# Study Questions: A Nanobody on a Plasmid Stabilization Protein

The surface covered by the binder is a mixed one. Strand residues Thr5 to Tyr8, Gln69, His71, Thr76, Leu78 and Ile80 lie beside helix residues Arg73 and Leu74, with Leu9, Pro10, Asp11 and Val53 in loops. It offers greasy patches, an acid (Glu7) and a base (Arg73). The target is a plasmid stabilization protein from Actinomycetes, and the binder is a nanobody that reaches it through three loops, CDR1, CDR2 and CDR3.

Every structure and binding outcome below was computed by a predictive model; none was measured. Residue numbers simply count along each chain.

Target: MSDWTWEYLPDAENVVGGLDPQIKHDVERLAQRLADAAAVKYLGDPPIHESGVSRLLDHAEGRLIVWYQEHRRLTTVLIIRVQHWPESDAP

Starting nanobody, the first working design: DVQLVESGGGSVQAGGSLRLSCAASGKNITILEVGWFRQAPGKEREGVAAGRVRRNTFYYADSVKGRFTVSLDNAENTVYLQMNSLKPEDTALYYCAAEVFSMSPGGDPSFDDYWGQGTQVTVSS

Here is the predicted structure of the unmutated complex.
Amino acid sequence: MSDWTWEYLPDAENVVGGLDPQIKHDVERLAQRLADAAAVKYLGDPPIHESGVSRLLDHAEGRLIVWYQEHRRLTTVLIIRVQHWPESDAP
Amino acid sequence: DVQLVESGGGSVQAGGSLRLSCAASGKNITILEVGWFRQAPGKEREGVAAGRVRRNTFYYADSVKGRFTVSLDNAENTVYLQMNSLKPEDTALYYCAAEVFSMSPGGDPSFDDYWGQGTQVTVSS
Repeated sequence: MSDWTWEYLPDAENVVGGLDPQIKHDVERLAQRLADAAAVKYLGDPPIHESGVSRLLDHAEGRLIVWYQEHRRLTTVLIIRVQHWPESDAP
Repeated sequence: DVQLVESGGGSVQAGGSLRLSCAASGKNITILEVGWFRQAPGKEREGVAAGRVRRNTFYYADSVKGRFTVSLDNAENTVYLQMNSLKPEDTALYYCAAEVFSMSPGGDPSFDDYWGQGTQVTVSS
């Protein structure tokens, strides 16, 4: 159904390079859901000849905030920044 | 600031080859899409080749398919158009255009389109 995908921009090392592997997996699952949502959001829209890049968006989920943009011409969700804070262990 | 700098144009005889270059200058930039276009005198500009650089997916006009090839050098932010088996009807001013991602010093993403000034290709009989 969806021809939308997602990518890290500029690359994975710059965006999630310092994160634990499990957190990276969580980011990737979220990114896929954002791409699927974008496919529905823009379903049936006419083709555009301009970039059609959204403003910078964010999605917060648990201890994770993902900053992203929707690029309509590329049909790609671009993951720009990720912030994660671990569960507190100490008072 | 980002600039596209074209080079590699010139004159060749029919059957010859040329390689055009389109280099993007600037720090912390990423080329997302590229297009090569041409315009002969008295004709409308036409697309020659285009594609998504990061997916290594390129499309060609029927008139050049099999003769022209786009390639890239990510380390130098440079896109090439290899033109083989050139014909007099390939004579035109060739332009590159690219969509470029960059980050401002404040961390703001930017997506902008740039065009080169064009480079002349002349193919004689």

## Candidate 1: R54N + F111K + D113Y

Problem: One mutation falls in CDR2 and two in CDR3. How does the trio affect predicted binding?

Solution: It is predicted to weaken binding greatly, so the working design stays. Arg54 had a salt bridge with target Glu7 and hydrogen bonds to the backbone of Tyr8 and Pro10. Phe111 packed against Leu9, Val53, Gln69, His71 and Leu78, while Asp113 had no steady contact. The model finds no clear placement for the new side chains. Asparagine's lack of charge probably hurts opposite Glu7, but the shares cannot be separated.

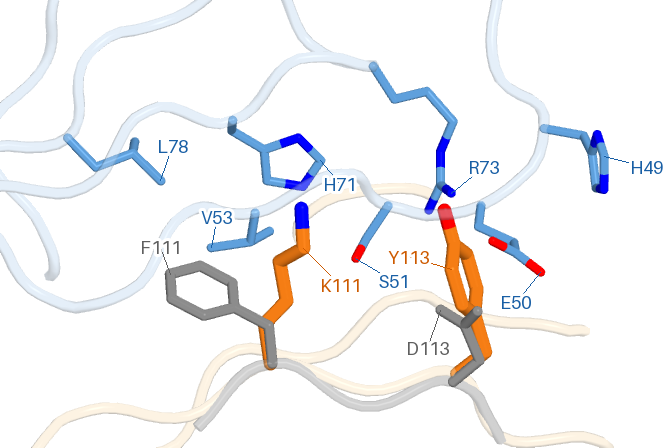
Old side chains are gray, new ones orange and target residues blue: F111K and D113Y, laid onto the earlier design's pose, near Val53, His71, Arg73 and Leu78. In every panel, a dashed line is a polar contact in that particular model; the text goes by what most predictions agree on, which may be fewer bonds.

## Candidate 2: L32V + E33F + F111H

Problem: Two neighbors in CDR1 change along with CDR3 position 111. What happens?

Solution: The predicted effect is negative, though not among the most severe, and the working design is kept. Glu33 paired with target Arg73 and lay against Leu74; Leu32 only grazed Leu9 and Leu74. Phe111 filled the patch around Leu9 and Leu78. None of the replacements is placed reliably. Phenylalanine cannot keep Glu33's charge pairing, a likely part of the loss.

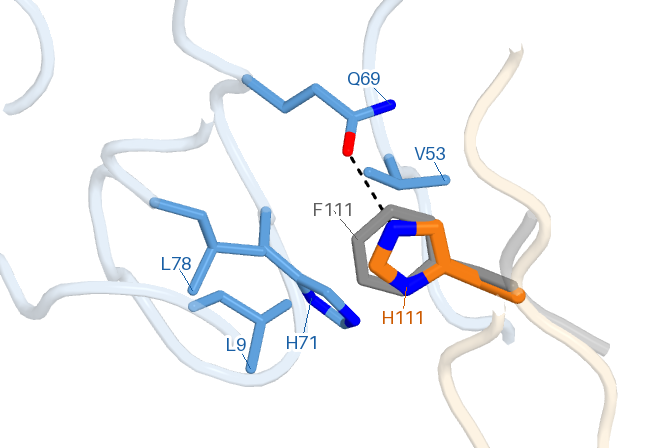
F111H beside target residues Leu9, Val53, Gln69, His71 and Leu78.

## Candidate 3: R55G + E99S + F101Y

Problem: CDR2 position 55 and CDR3 positions 99 and 101 change together. Does the working design improve?

Solution: No; a large predicted loss follows, and nothing carries forward. Arg55 had bridged to target Glu7 and hydrogen-bonded Thr76. Glu99 had contacted His71 and paired with Arg73, and Phe101 had packed on Leu9 and Ile80. The new contacts are unresolved. Two charged side chains disappear at once, which plausibly matters more than the added hydroxyl at 101, though this trial cannot prove it.

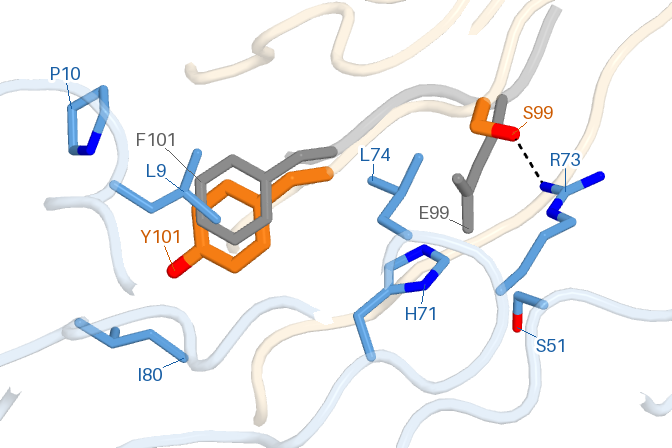
E99S and F101Y near target residues Leu9, His71, Arg73, Leu74 and Ile80.

## Candidate 4: R54S + F101Y + F111V

Problem: What follows from changing Arg54 in CDR2 and two phenylalanines in CDR3?

Solution: Binding is predicted to weaken greatly; the working design is unchanged. Arg54's links to Glu7, Tyr8 and Pro10 are at stake, as is the packing of Phe101 on Leu9 and Ile80 and of Phe111 across Leu9, Val53, Gln69, His71 and Leu78. No dependable new contacts emerge. Serine is short and uncharged, so it probably cannot replace arginine's reach.

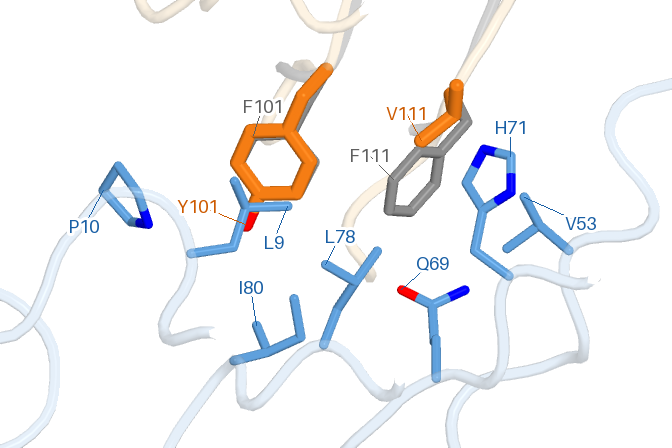
F111V and F101Y, laid onto the earlier design's pose, near target residues Leu9, Val53, Leu78 and Ile80.

## Candidate 5: R54W + E99I + F101V

Problem: Here CDR2 position 54 and CDR3 positions 99 and 101 all become nonpolar or largely so. Is that favorable?

Solution: The predicted loss is large, and the working design remains. Arg54 had answered Glu7, Glu99 had answered His71 and Arg73, and Phe101 had covered Leu9 and Ile80. The variant's interface is left uncertain. Exchanging two charged partners for uncharged ones likely leaves target charges unanswered.

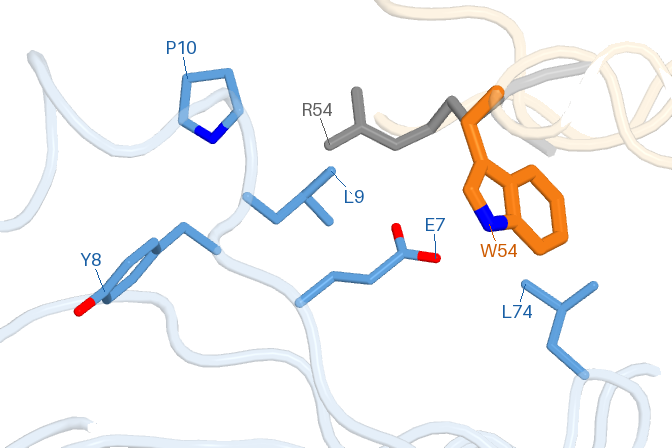
R54W, laid onto the earlier design's pose, beside target residues Glu7, Tyr8, Leu9, Pro10 and Leu74.

## Candidate 6: E33R + F111T + D113Y

Problem: A CDR1 acid becomes a base while CDR3 positions 111 and 113 also change. What is the result?

Solution: A large predicted loss; the mutations are dropped. Glu33 had paired with target Arg73 and packed on Leu74, and Phe111 had covered its five-residue patch. Asp113 had no steady partner. The replacements have no trustworthy placement. Arginine at 33 would put like charge near Arg73, a probable source of repulsion.

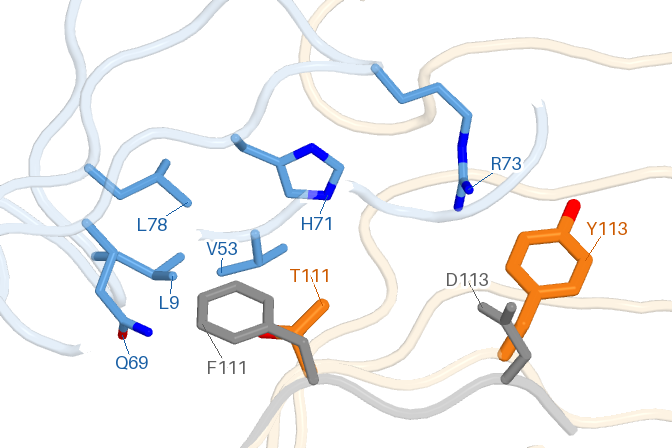
F111T and D113Y, laid onto the earlier design's pose, near target residues Leu9, Val53, His71, Arg73 and Leu78.

## Candidate 7: R55L + E99Q + F101L

Problem: Can leucine at 55 in CDR2, with glutamine at 99 and leucine at 101 in CDR3, serve as well?

Solution: The predicted effect is strongly negative, so the working design stands. Arg55 loses its charge opposite Glu7 and its hydrogen-bonding group near Thr76. Glu99, formerly engaged with His71 and Arg73, becomes neutral, and Phe101 loses the ring that lay on Leu9 and Ile80. No settled contacts replace these. The missing charges are a reasonable suspect, not an isolated cause.

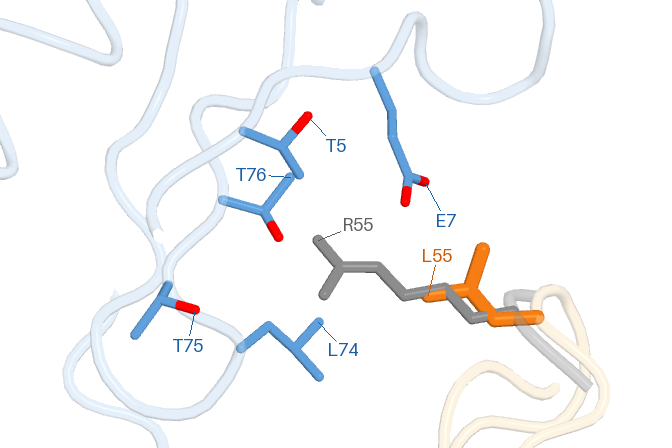
R55L, laid onto the earlier design's pose, beside target residues Thr5, Glu7, Leu74, Thr75 and Thr76.

## Candidate 8: F101A + F111G + D113N

Problem: Three CDR3 side chains change, two of them to very small residues. How does binding respond?

Solution: It is predicted to weaken greatly, and the working design is retained. Phe101 had packed on Leu9 and Ile80; Phe111 had packed on Leu9, Val53, Gln69, His71 and Leu78. Asp113 had no steady contact. The model gives no firm new arrangement. Removing both rings probably strips away much nonpolar contact.

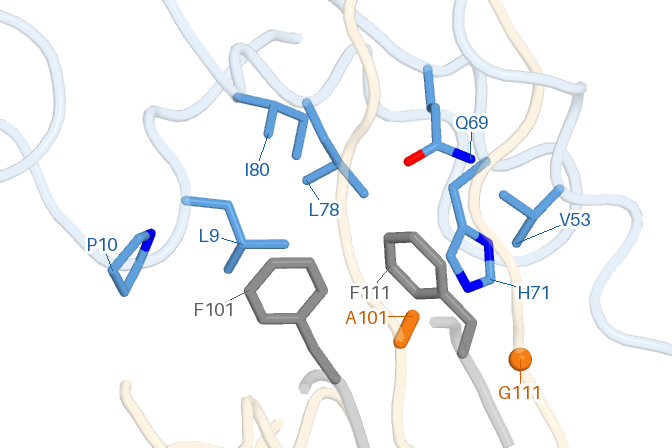
F111G and F101A, laid onto the earlier design's pose, near target residues Leu9, Val53, Leu78 and Ile80.

## Candidate 9: V53A + G106S + F111Y

Problem: One CDR2 residue and two CDR3 residues change. What is their joint effect?

Solution: Binding is predicted to strengthen, and all three mutations enter the working design. Tyr111 keeps every packing contact of Phe111 and adds a hydrogen bond to target Gln69. Binder positions 53 and 106 have no steady contact before or after, while unchanged Arg52 gains a hydrogen bond to Thr75. Tyrosine's ring plus hydroxyl suits this mixed patch, a plausible but unisolated reason for the gain.

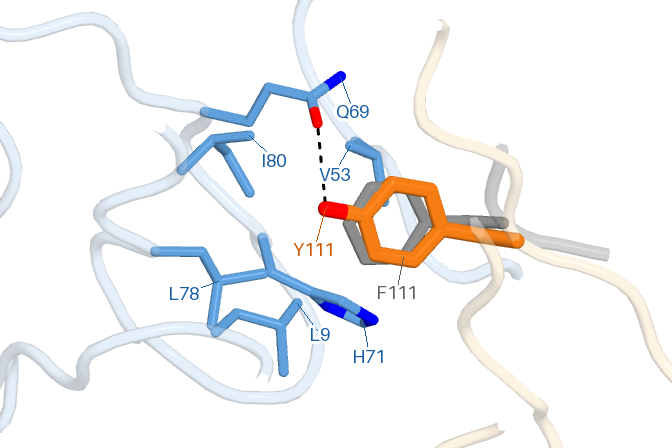
F111Y beside target residues Leu9, Val53, Gln69, His71, Leu78 and Ile80.

## Candidate 10: L32M + R55S + E99Q

Problem: Starting from the updated design, what do these changes in CDR1, CDR2 and CDR3 do?

Solution: They bring a large predicted loss and are not kept. Leu32 packed on target Leu9, Arg55 packed on Thr5 and bridged to Glu7, and Glu99 held His71 and Arg73. Their substitutes cannot be placed with confidence. Serine and glutamine both remove charge, which likely weakens the electrostatic match.

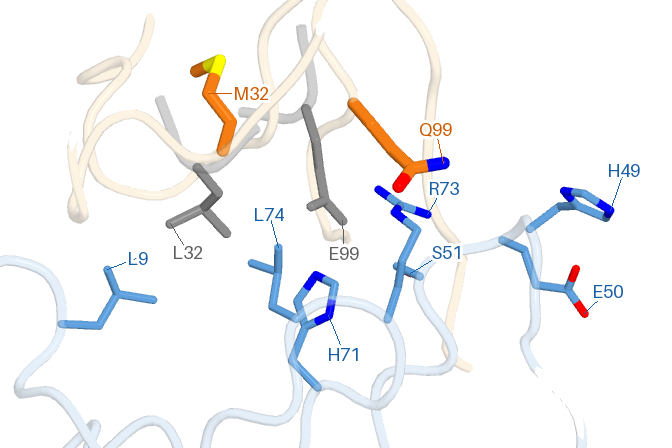
E99Q and L32M, laid onto the earlier design's pose, near target residues Leu9, His71, Arg73 and Leu74.

## Candidate 11: L32Y + E33S + R55W

Problem: Do larger aromatics at 32 and 55, with serine at 33, help CDR1 and CDR2?

Solution: The prediction is a marked weakening; the working design holds. Leu32 had packed on Leu9, Glu33 had paired with Arg73 and touched Leu74, and Arg55 had served Thr5 and Glu7. The variant's contacts remain unclear. Aromatic bulk cannot supply the charges lost at 33 and 55, a likely contributor.

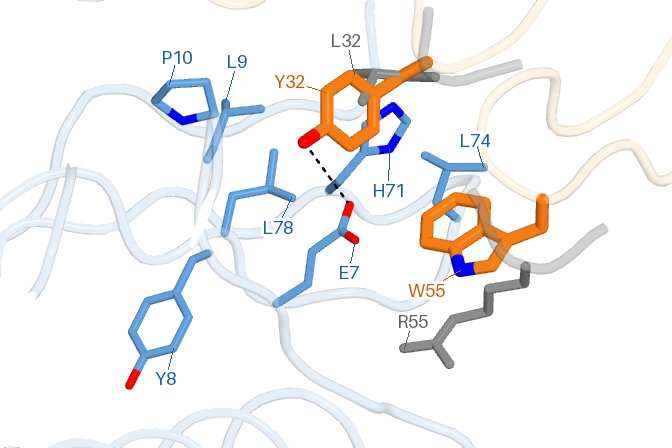
R55W and L32Y near target residues Glu7, Leu9, Pro10, His71 and Leu74.

## Candidate 12: L32T + P109T + Y111W

Problem: What happens when CDR1 position 32 and CDR3 positions 109 and 111 change?

Solution: Binding is predicted to weaken, plainly but not drastically, so none is adopted. Thr32 still packs on target Leu9. Thr109 trades Pro109's packing on Gln69 for a hydrogen bond. Trp111 keeps the hydrogen bond to Gln69 and the packing on Leu9, Val53, His71 and Leu78, but no longer packs on Gln69. Arg52's hydrogen bond shifts from Thr75 to Thr76. These modest exchanges do not clearly explain the loss.

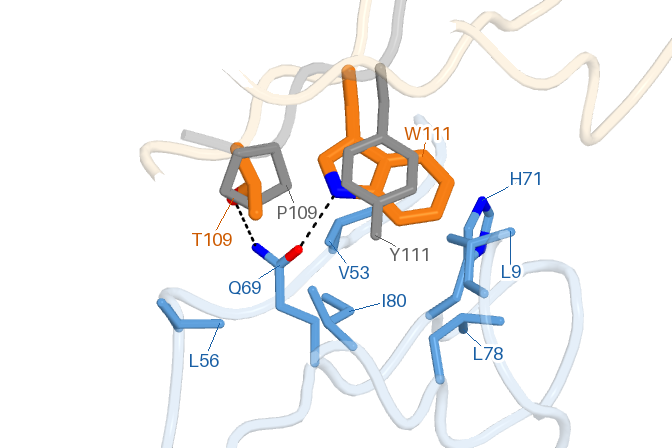
Y111W and P109T near target residues Leu9, Val53, Gln69, His71 and Leu78.

## Candidate 13: R54T + R55W + Y111E

Problem: Both CDR2 arginines and Tyr111 in CDR3 change. What is predicted?

Solution: A large loss, leaving the working design as it was. Arg54 and Arg55 both bridged to target Glu7; Arg54 also reached the backbone of Tyr8 and Pro10, and Arg55 packed on Thr5. Tyr111 combined broad packing with a hydrogen bond to Gln69. No reliable substitutes appear. Losing both positive charges beside Glu7 is probably costly.

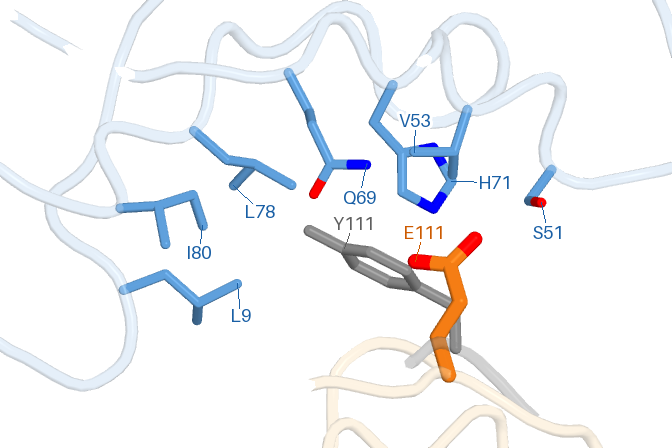
Y111E, laid onto the earlier design's pose, beside target residues Leu9, Val53, Gln69, His71 and Leu78.

## Candidate 14: T30W + R54K + Y111V

Problem: Lysine preserves positive charge at 54 in CDR2. How does it fare alongside changes at 30 in CDR1 and 111 in CDR3?

Solution: The trio is predicted to weaken binding greatly, and it is set aside. Thr30 packed on Leu9, Arg54 engaged Glu7, Tyr8 and Pro10, and Tyr111 covered its patch while hydrogen-bonding Gln69. The new contacts are indistinct. Valine has neither ring nor hydroxyl, a likely handicap; lysine's own effect stays unknown.

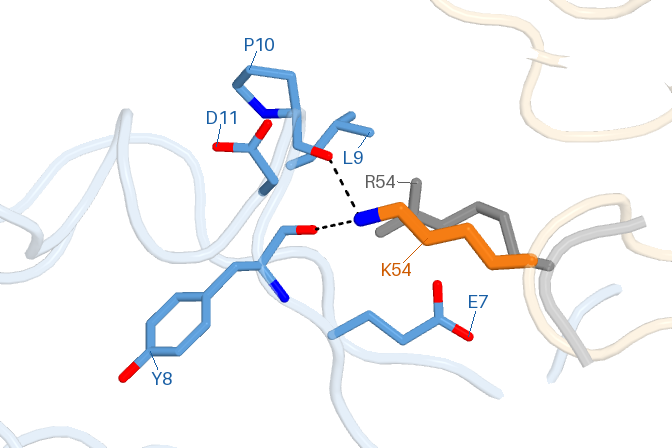
R54K near target residues Glu7, Tyr8, Leu9, Pro10 and Asp11.

## Candidate 15: V34M + R52F + Y59H

Problem: One CDR1 residue and two CDR2 residues change. Which way does the prediction go?

Solution: It shows a gain, and all three mutations join the working design. Arg52 had hydrogen-bonded the backbone of target Leu74 and Thr75, besides packing on Leu74. Phe52 gives up those hydrogen bonds but packs on Glu7, Leu74 and Thr76. Positions 34 and 59 make no steady contact either way. Elsewhere, Arg55 gains a hydrogen bond to Trp6's backbone and Phe101 gains packing on Pro10, while Thr30 loses Leu9 and Tyr111 loses His71. Phenylalanine's nonpolar ring may suit Leu74, though the trio's effects are not separated.

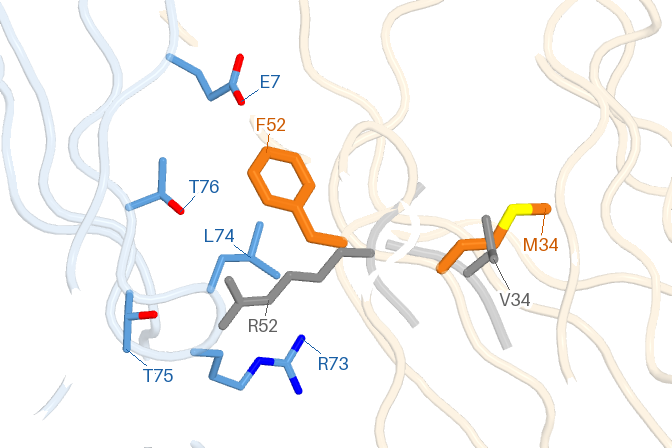
R52F and V34M near target residues Glu7, Arg73, Leu74, Thr75 and Thr76.

## Candidate 16: L32F + R55S + Y111I

Problem: With Phe52 in place, what do these mutations in all three loops do?

Solution: The predicted loss is large; the working design is unaltered. Leu32 packed on Leu9. Arg55 bridged to Glu7, packed on and hydrogen-bonded Thr5, and hydrogen-bonded Trp6's backbone. Tyr111 packed on Leu9, Val53, Gln69 and Leu78 and hydrogen-bonded Gln69. The replacements lack a clear placement. Serine's missing charge and isoleucine's missing hydroxyl probably both count.

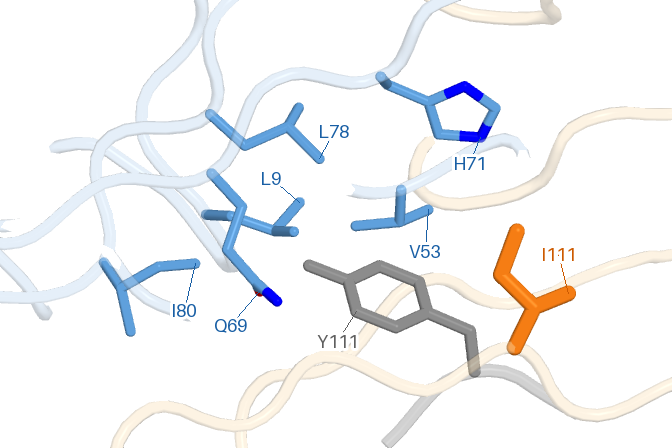
Y111I, laid onto the earlier design's pose, beside target residues Leu9, Val53, Gln69, His71 and Leu78.

## Candidate 17: L32I + F101H + Y111A

Problem: How does the interface respond to isoleucine at 32 in CDR1 and two smaller side chains in CDR3?

Solution: Binding is predicted to weaken greatly, so the mutations are refused. Ile32 still packs on Leu9. His101 keeps Leu9 and Ile80 and adds a hydrogen bond to Gln69, but loses Pro10. Ala111 retains only a faint touch on Gln69. Arg54 gains packing on Leu9 and Arg55 a hydrogen bond to Thr76, yet Glu33 loses Leu74 and Phe52 loses Glu7 and Thr76. Alanine's small size likely explains the bare patch at 111.

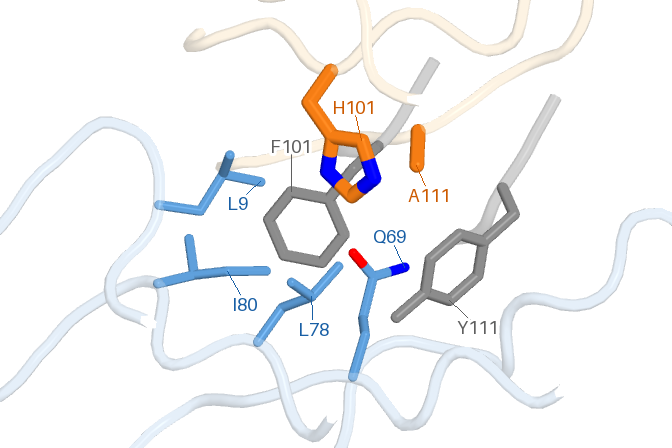
Y111A and F101H, with the old binder laid onto the new pose, near target residues Leu9, Gln69, Leu78 and Ile80.

## The overall best

The best design is the one reached with candidate 15. It carries V34M + R52F + V53A + Y59H + G106S + F111Y and is predicted to bind far better than the start, with moderate confidence in its interface.

Final nanobody: DVQLVESGGGSVQAGGSLRLSCAASGKNITILEMGWFRQAPGKEREGVAAGFARRNTFHYADSVKGRFTVSLDNAENTVYLQMNSLKPEDTALYYCAAEVFSMSPSGDPSYDDYWGQGTQVTVSS

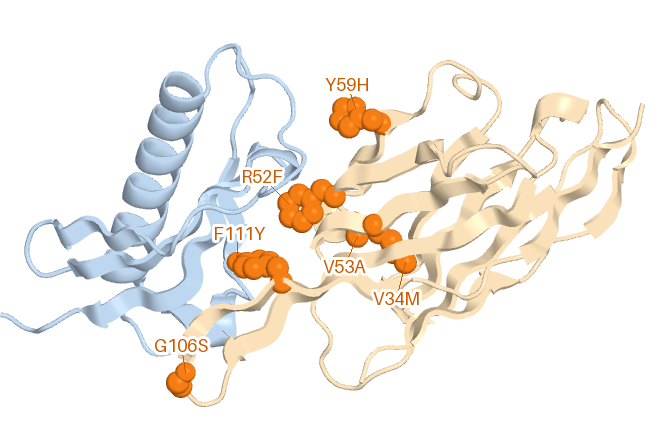
The whole final complex, with the target pale blue, the binder pale orange and side chains that differ from the start as orange spheres.

## What this target wants from a binder

The predictions favor arginine at binder positions 54 and 55, facing Glu7. Every trial replacing either one lost, including lysine at 54, but always with other mutations present. Glutamate at 33 and 99 is also favored: the first pairs with Arg73, and the second hydrogen-bonds His71. Neutral replacements lost at both sites, as did arginine at 33, again only in combinations.

Position 111 appears to want tyrosine, which joins ring packing to a hydrogen bond with Gln69. Small, aliphatic and charged residues there all came with losses. So did histidine and tryptophan, so aromaticity alone is no guarantee. Phenylalanine at 101 suits Leu9, Pro10 and Ile80; no tested substitute came with a gain. Phenylalanine at 52 looks favorable against Leu74, with its share of the gain unproven.

Leucine at 32 packs on Leu9, but retaining that contact did not rescue threonine or isoleucine variants. Above all, the predictions advise against removing charges near Glu7 and Arg73, or shrinking the rings at 101 and 111.